Researcher: A phenylalanine sits on a helix at the site of interest on the flagellar biosynthesis repressor FlbT, from an unclassified Tardiphaga. The binder is a 68-residue minibinder.

The target sequence, possibly one domain of the protein, is: MPLKMTLEPQEWFMVGDTKVVNIWNEKAKLRIDGAAPILRQAHTMSEQDTDTPAKRVYLAVQLLYLGMTSNPEKYFILVESLLKENPAAGDTVRKANEQVAAGSYYGALREYRKIIEPRTALDIGG

The starting binder is: DNNYETQDISDPVLKAIEKKYGIEIIRAQRDEKKGWYLMLVRKKGRTYLALLTPNGIRFAPAAASSSQ

Folding the sequences together gives this model.
Amino acid sequence: MPLKMTLEPQEWFMVGDTKVVNIWNEKAKLRIDGAAPILRQAHTMSEQDTDTPAKRVYLAVQLLYLGMTSNPEKYFILVESLLKENPAAGDTVRKANEQVAAGSYYGALREYRKIIEPRTALDIGG
Amino acid sequence: DNNYETQDISDPVLKAIEKKYGIEIIRAQRDEKKGWYLMLVRKKGRTYLALLTPNGIRFAPAAASSSQ
């Protein structure tokens, strides 16, 4: 199924290990056909920003998702560290592990965003 | 790219893995280039993500929402 997205000026997304940037001075609307892994700039973790165990796990999954590594061993190490530092992440890890085992690294990224990106006050005020 | 291919859990190779490591394989994928297995398994009533390489098997716990 094709993916549709809108990019602000200078906004980018990843297609595998390749970055695509809107270098125009207006919004760009794109339709992307194919099975390549896509990740928007807003959901991309850089190594310099991994200041929590959850962010370090997120980056490990990101590298697997984007095909920058095929070796999941670091994920196993980092998940153990996450659970030691934050036992409350257990349900998130369970769901993410099910996604990983099902071949859905993107689904695992979505699970970990739930504990990296806390819900906003909008959910409280309605 | 992701080289993992979904495996049929009735596969004799997977059955041998279950017997060798004392696990029940719920779901398995195989990296066709390296021959590694990435699996969802049950062992002693708990569910784990497991990675099998030539160096052995490694487990990451699934969360304890239904654990003891």

How do they meet?

Modeller: Every structure and binding outcome here is a computational prediction, not a measurement. That phenylalanine is target F76, and the binder's strands meet it with L38, L49, L51, R58 and A60. Each mutant is built on and compared with the current lead, initially this starting design.

Researcher: Does Y4F/L49E/A62L reduce the binder's affinity?

Modeller: Yes, predicted affinity falls sharply, and no reliable pose emerges. Binder L49 normally lies against target Y75, F76, N97, V100 and A101. Burying a charge there is probably costly, though the two loop replacements may contribute.

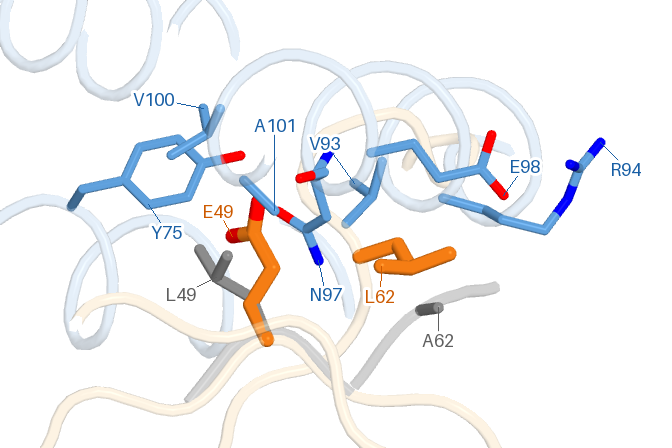
L49E and A62L are overlaid on the lead's pose near target Y75, R94 and V100, with old side chains gray, new ones orange and target residues blue. Here and below, any dashes link polar atoms that lie close in one sampled model; only those that persist from model to model count as bonds in the text.

Researcher: Does binding get worse or better with R27M/L51K?

Modeller: Much worse, the prediction says, with the binder's placement uncertain. In the lead, R27 rests on target A101 and A102, and L51 on target P72, E73 and F76. Lysine may be too polar for those rings, despite the nearby glutamate.

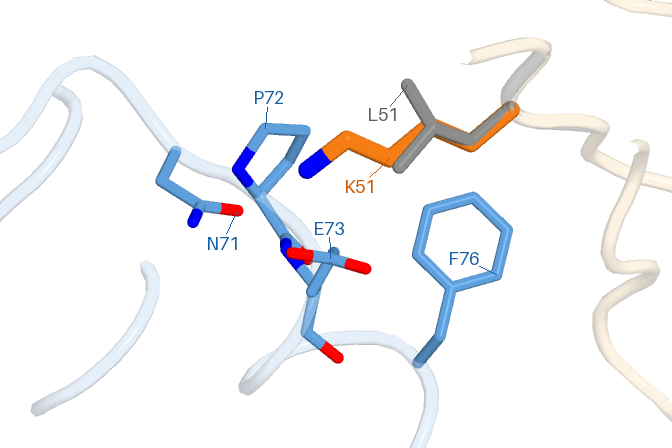
L51K is overlaid on the lead's pose beside target P72, E73 and F76.

Researcher: Does K34Q/P61V bind more tightly or more loosely than the current lead?

Modeller: More loosely, as modelled. Binder K34 hydrogen-bonds to target S70, which glutamine only grazes. Valine also gives up most of proline's packing on target L83, and binder W36 leaves target E73. Any of these losses could matter.

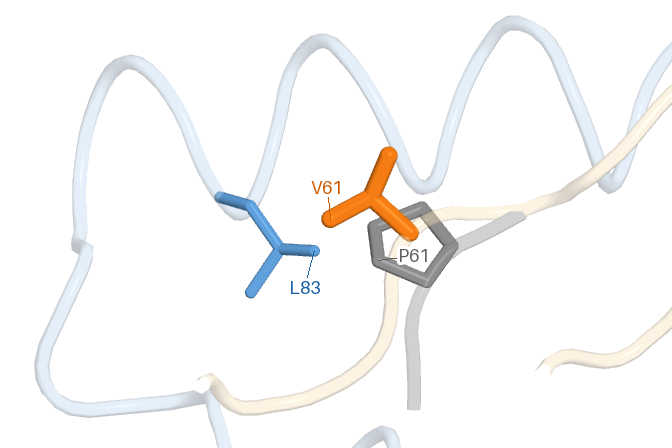
P61V is shown beside target L83.

Researcher: Quick check on N2A/K34I: gain, loss, or wash?

Modeller: A predicted loss. Isoleucine's side chain cannot hydrogen-bond to target S70, and no new contact compensates. That plausibly matters more than losing binder N2's faint touch on target Y105.

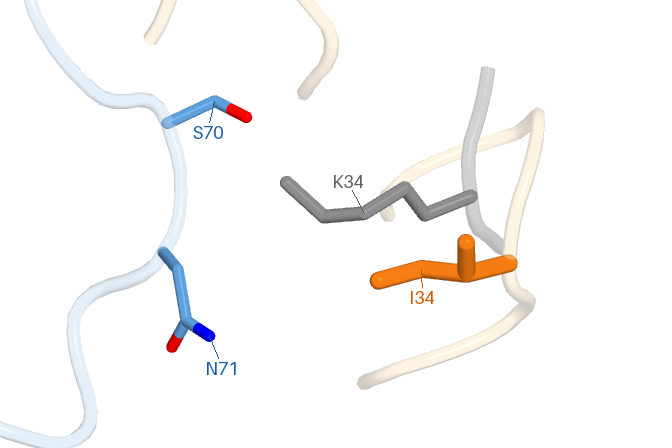
K34I appears with target S70 and N71.

Researcher: Classify N2Y/L38P/L40I as affinity-enhancing, affinity-reducing, or neutral.

Modeller: Strongly affinity-reducing in the prediction, with no dependable pose. The lead's L38 covers target F76 and V100, while its L40 meets E98 and A101. Proline lacks the backbone hydrogen used in strand pairing, so it may disrupt the second strand, which carries both.

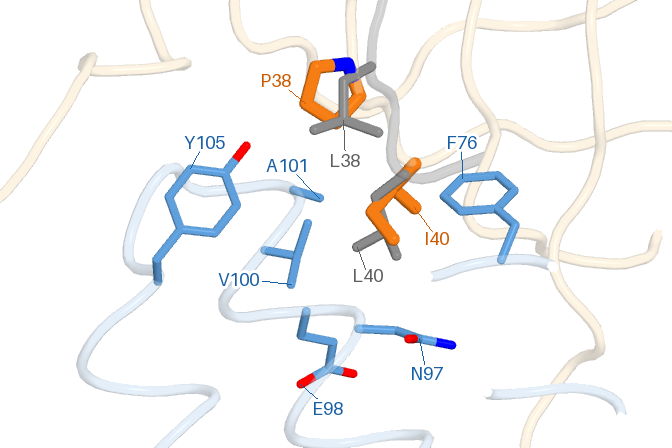
L38P and L40I are shown with target F76, E98, V100 and A101.

Researcher: Estimate whether L49A/P61L improves, impairs, or maintains binding.

Modeller: It is expected to impair binding severely. Alanine keeps target F76 and N97 but loses Y75, V100 and A101, probably leaving a hollow. Binder L61 only brushes target L83 and V93, and binder Q29 loses its hydrogen bond to target V100.

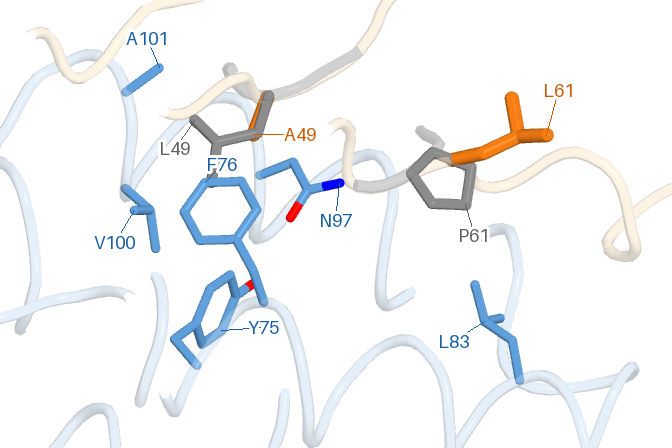
L49A and P61L appear with target F76, L83, N97 and V100.

Researcher: Does N2Y/K34R/L51M reduce affinity?

Modeller: Yes, computed affinity drops. Arginine still bonds to target S70, but not to its backbone, and methionine keeps target P72 and F76 while losing E73. New contacts, including binder Y2 against target G67, apparently do not compensate.

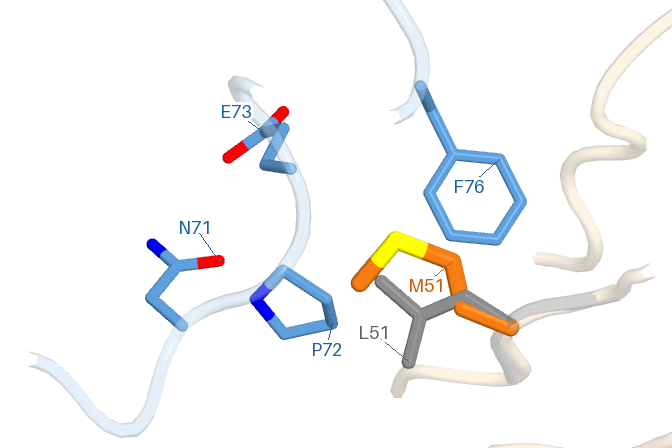
L51M is shown against target P72, E73 and F76.

Researcher: Is binding worse or better with K34R/L49Y?

Modeller: Far worse by prediction, and no convincing complex forms. K34R still allows a pose in the previous mutant, so suspicion falls on tyrosine, perhaps too bulky for leucine's place between the target helices.

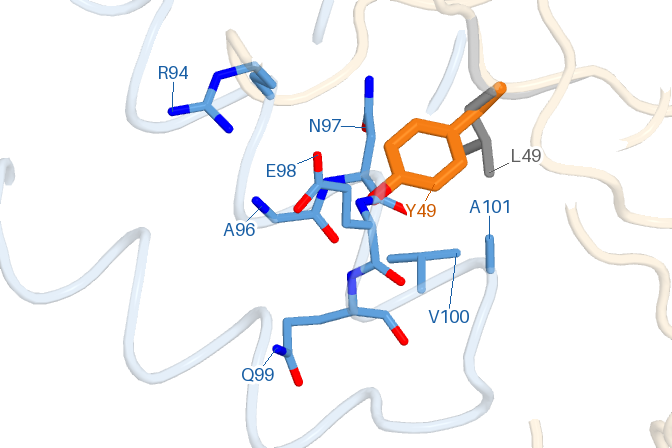
L49Y is overlaid on the lead's pose near target N97, V100 and A101.

Researcher: Does W36P/L40A hold the target more tightly or more loosely?

Modeller: More loosely, in the model. Binder W36 spans target N71, P72 and E73, whereas proline scarcely reaches N71 and P72. Alanine retains target A101 but not E98. Some packing appears elsewhere, but binder Q29 loses its bonds to the target backbone, suggesting the sheet sits differently.

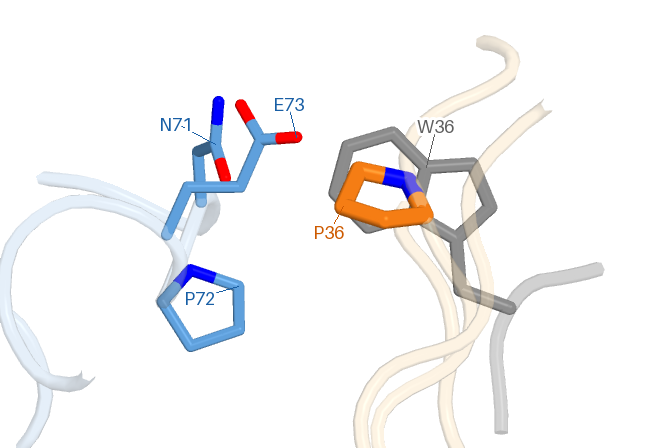
W36P appears beside target N71, P72 and E73.

Researcher: M39V/A50Q: gain, loss, or wash?

Modeller: A large predicted loss, without a trustworthy pose. Binder M39 and A50 hardly contact the target, so contacts do not explain it. The replacements might disturb the binder's own fold.

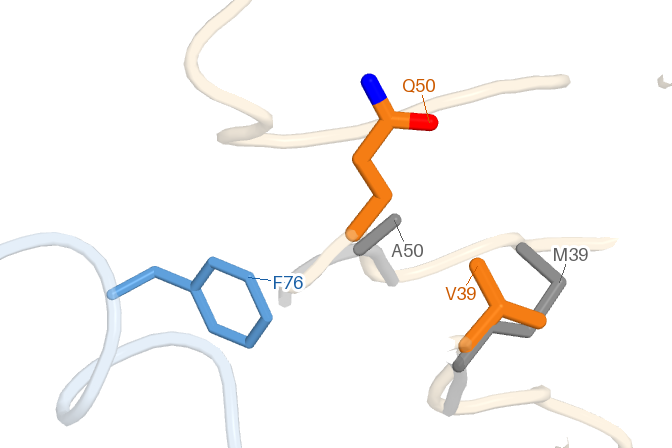
M39V and A50Q are overlaid on the lead's pose with target F76.

Researcher: How would you classify M39I/A60Q/S65A?

Modeller: Affinity-reducing, as computed. Glutamine keeps target F76, adds V79 and hydrogen-bonds to N97. However, binder positions 39 and 65 lose their faint contacts, and binder Q29, L49 and A62 let go of target V100, A101 and R94, respectively. A local gain can accompany an overall loss.

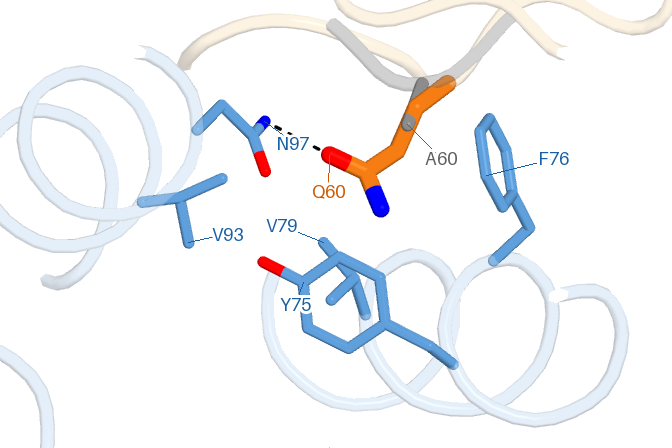
A60Q is shown with target F76, V79 and N97.

Researcher: Does L40F/A60L improve, impair, or maintain binding?

Modeller: It improves predicted binding, and this mutant becomes the current lead. Leucine reaches target Y75, F76, V79 and N97, where alanine meets only F76, and binder A63 gains a backbone-to-backbone hydrogen bond with target R94. Binder F40 keeps target A101 but not E98, and bonds to the target's S70 and V100 backbones disappear. Better hydrophobic filling at position 60 is a plausible cause, though neither replacement is tested alone.

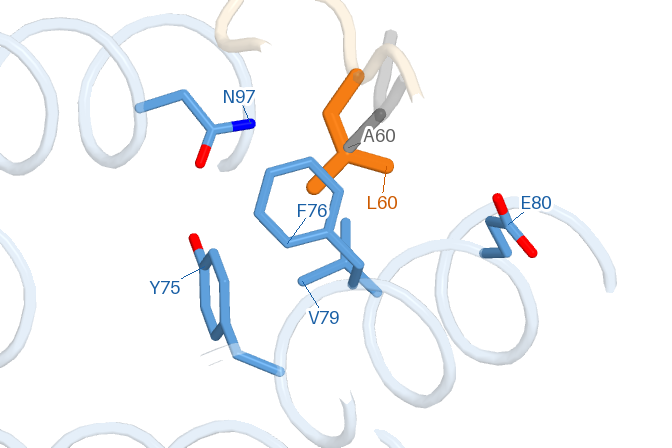
A60L appears among target Y75, F76, V79 and N97.

Researcher: On that lead, does Y4W/Q29R/K34L reduce affinity?

Modeller: No, it raises predicted affinity, and all three replacements carry forward. Leucine gives up lysine's bond to target S70, but tryptophan bonds to that residue's backbone while keeping tyrosine's packing on target P72, which may compensate. Binder position 29 shifts its hydrogen bond from the backbone of target A101 to that of V100.

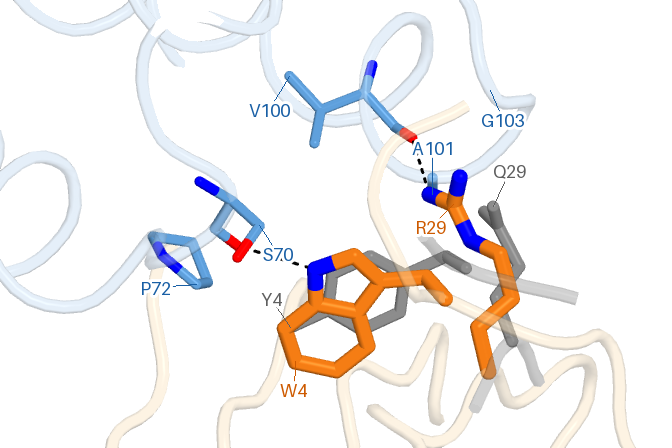
Y4W and Q29R are shown with target S70, P72, V100 and A101.

Researcher: Does binding get worse or better with R29Y/A62W?

Modeller: Much worse, as modelled. Tyrosine loses the bond to target V100. Tryptophan extends beyond target N97 to E98 and A101, but binder L49 loses target V100 and A101, and binder L60 loses N97. The large ring may wedge those leucines away.

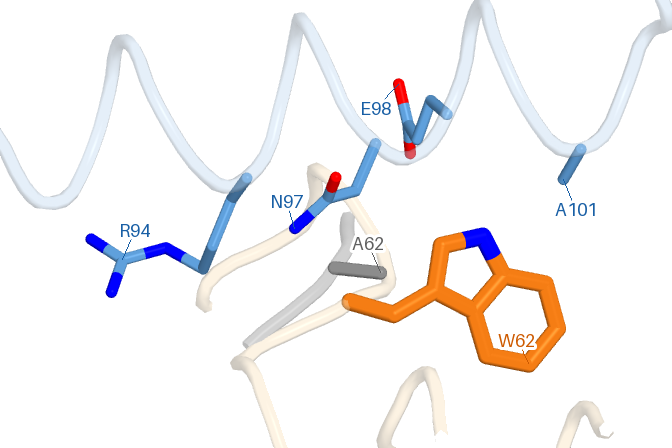
A62W appears beside target N97, E98 and A101.

Researcher: Is R58L/A63V tighter or looser than the current lead?

Modeller: Far looser, by prediction. In this lead, R58 lies against target F76 and forms a salt bridge with E80; leucine preserves only the packing. Valine keeps the backbone bond to target R94 but loses alanine's packing there. The missing charge pair is a likely contributor.

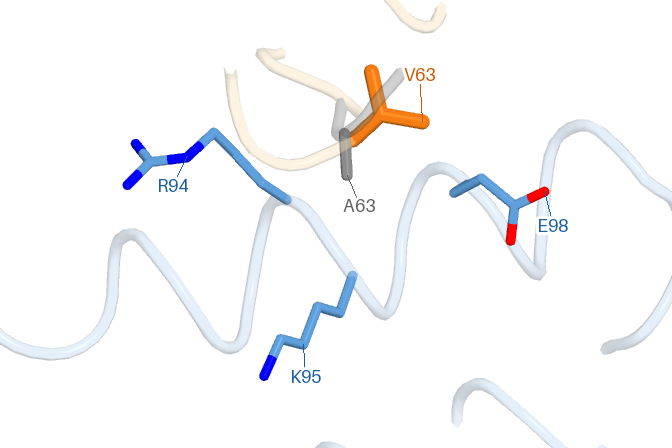
A63V is shown near target R94, K95 and E98.

Researcher: N2G/R29P: gain, loss, or wash?

Modeller: A computed loss. Proline removes the bond to target V100 and may distort the first strand, while glycine drops faint contacts with target S70 and Y105. Binder W4 also trades target S70 and P72 for A101.

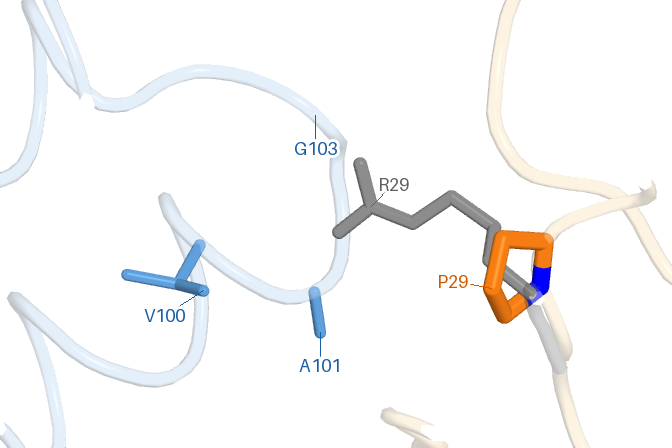
R29P appears with target V100, A101 and G103.

Researcher: Classify D31N/W36M: affinity-enhancing, affinity-reducing, or neutral?

Modeller: Affinity-enhancing in the prediction, so both replacements stay. Methionine meets target N71 and E73 as tryptophan does, and asparagine, like aspartate, only skims target S70. Binder L34 gains packing on target N71, but otherwise the contacts explain little.

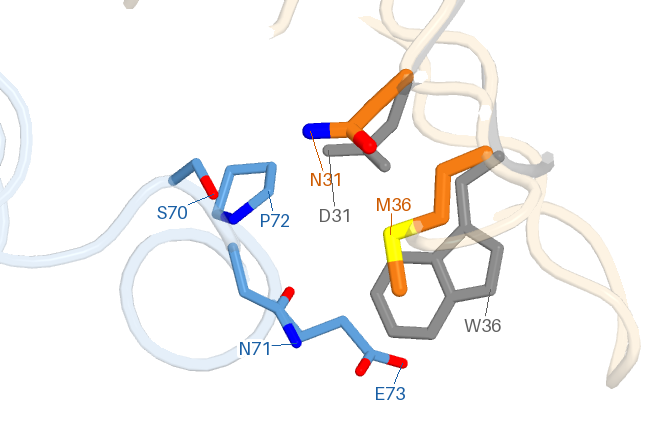
W36M and D31N are shown with target S70, N71, P72 and E73.

Researcher: Which design is best overall?

Modeller: The one carrying Y4W/Q29R/D31N/K34L/W36M/L40F/A60L. It is predicted to bind far better than the start, with a confidently modelled interface.

Its sequence is: DNNWETQDISDPVLKAIEKKYGIEIIRARRNEKLGMYLMFVRKKGRTYLALLTPNGIRFLPAAASSSQ

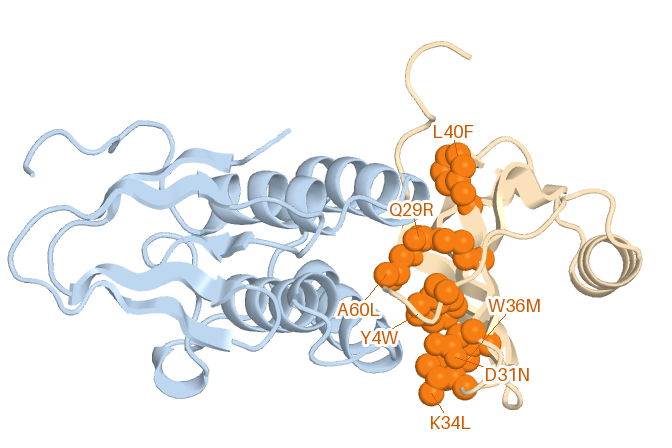
The whole final complex shows the target in pale blue and the binder in pale orange, with side chains that differ from the start as orange spheres.

Researcher: What does this target want from a binder?

Modeller: The predictions favor a sheet presenting leucines at binder positions 38, 49, 51 and 60 around target F76, with binder R58 alongside, paired with target E80, and F40 on target A101.

At one edge, they favor proline at binder position 61 against target L83, and small residues at 62 and 63 near target N97 and R94. Elsewhere, they favor hydrogen-bond donors, binder W4 and R29, for the target backbone at S70 and V100, and nonpolar binder L34 and M36 against target N71.

Because replacements come in groups, each preference is an inference. With that caveat, the predictions argue against charges at binder positions 49 and 51, shrinking or enlarging L49, bulk at 62, removing the charge at 58, prolines in the first two strands, and assuming that residues with little target contact, such as binder M39 and A50, are free to change.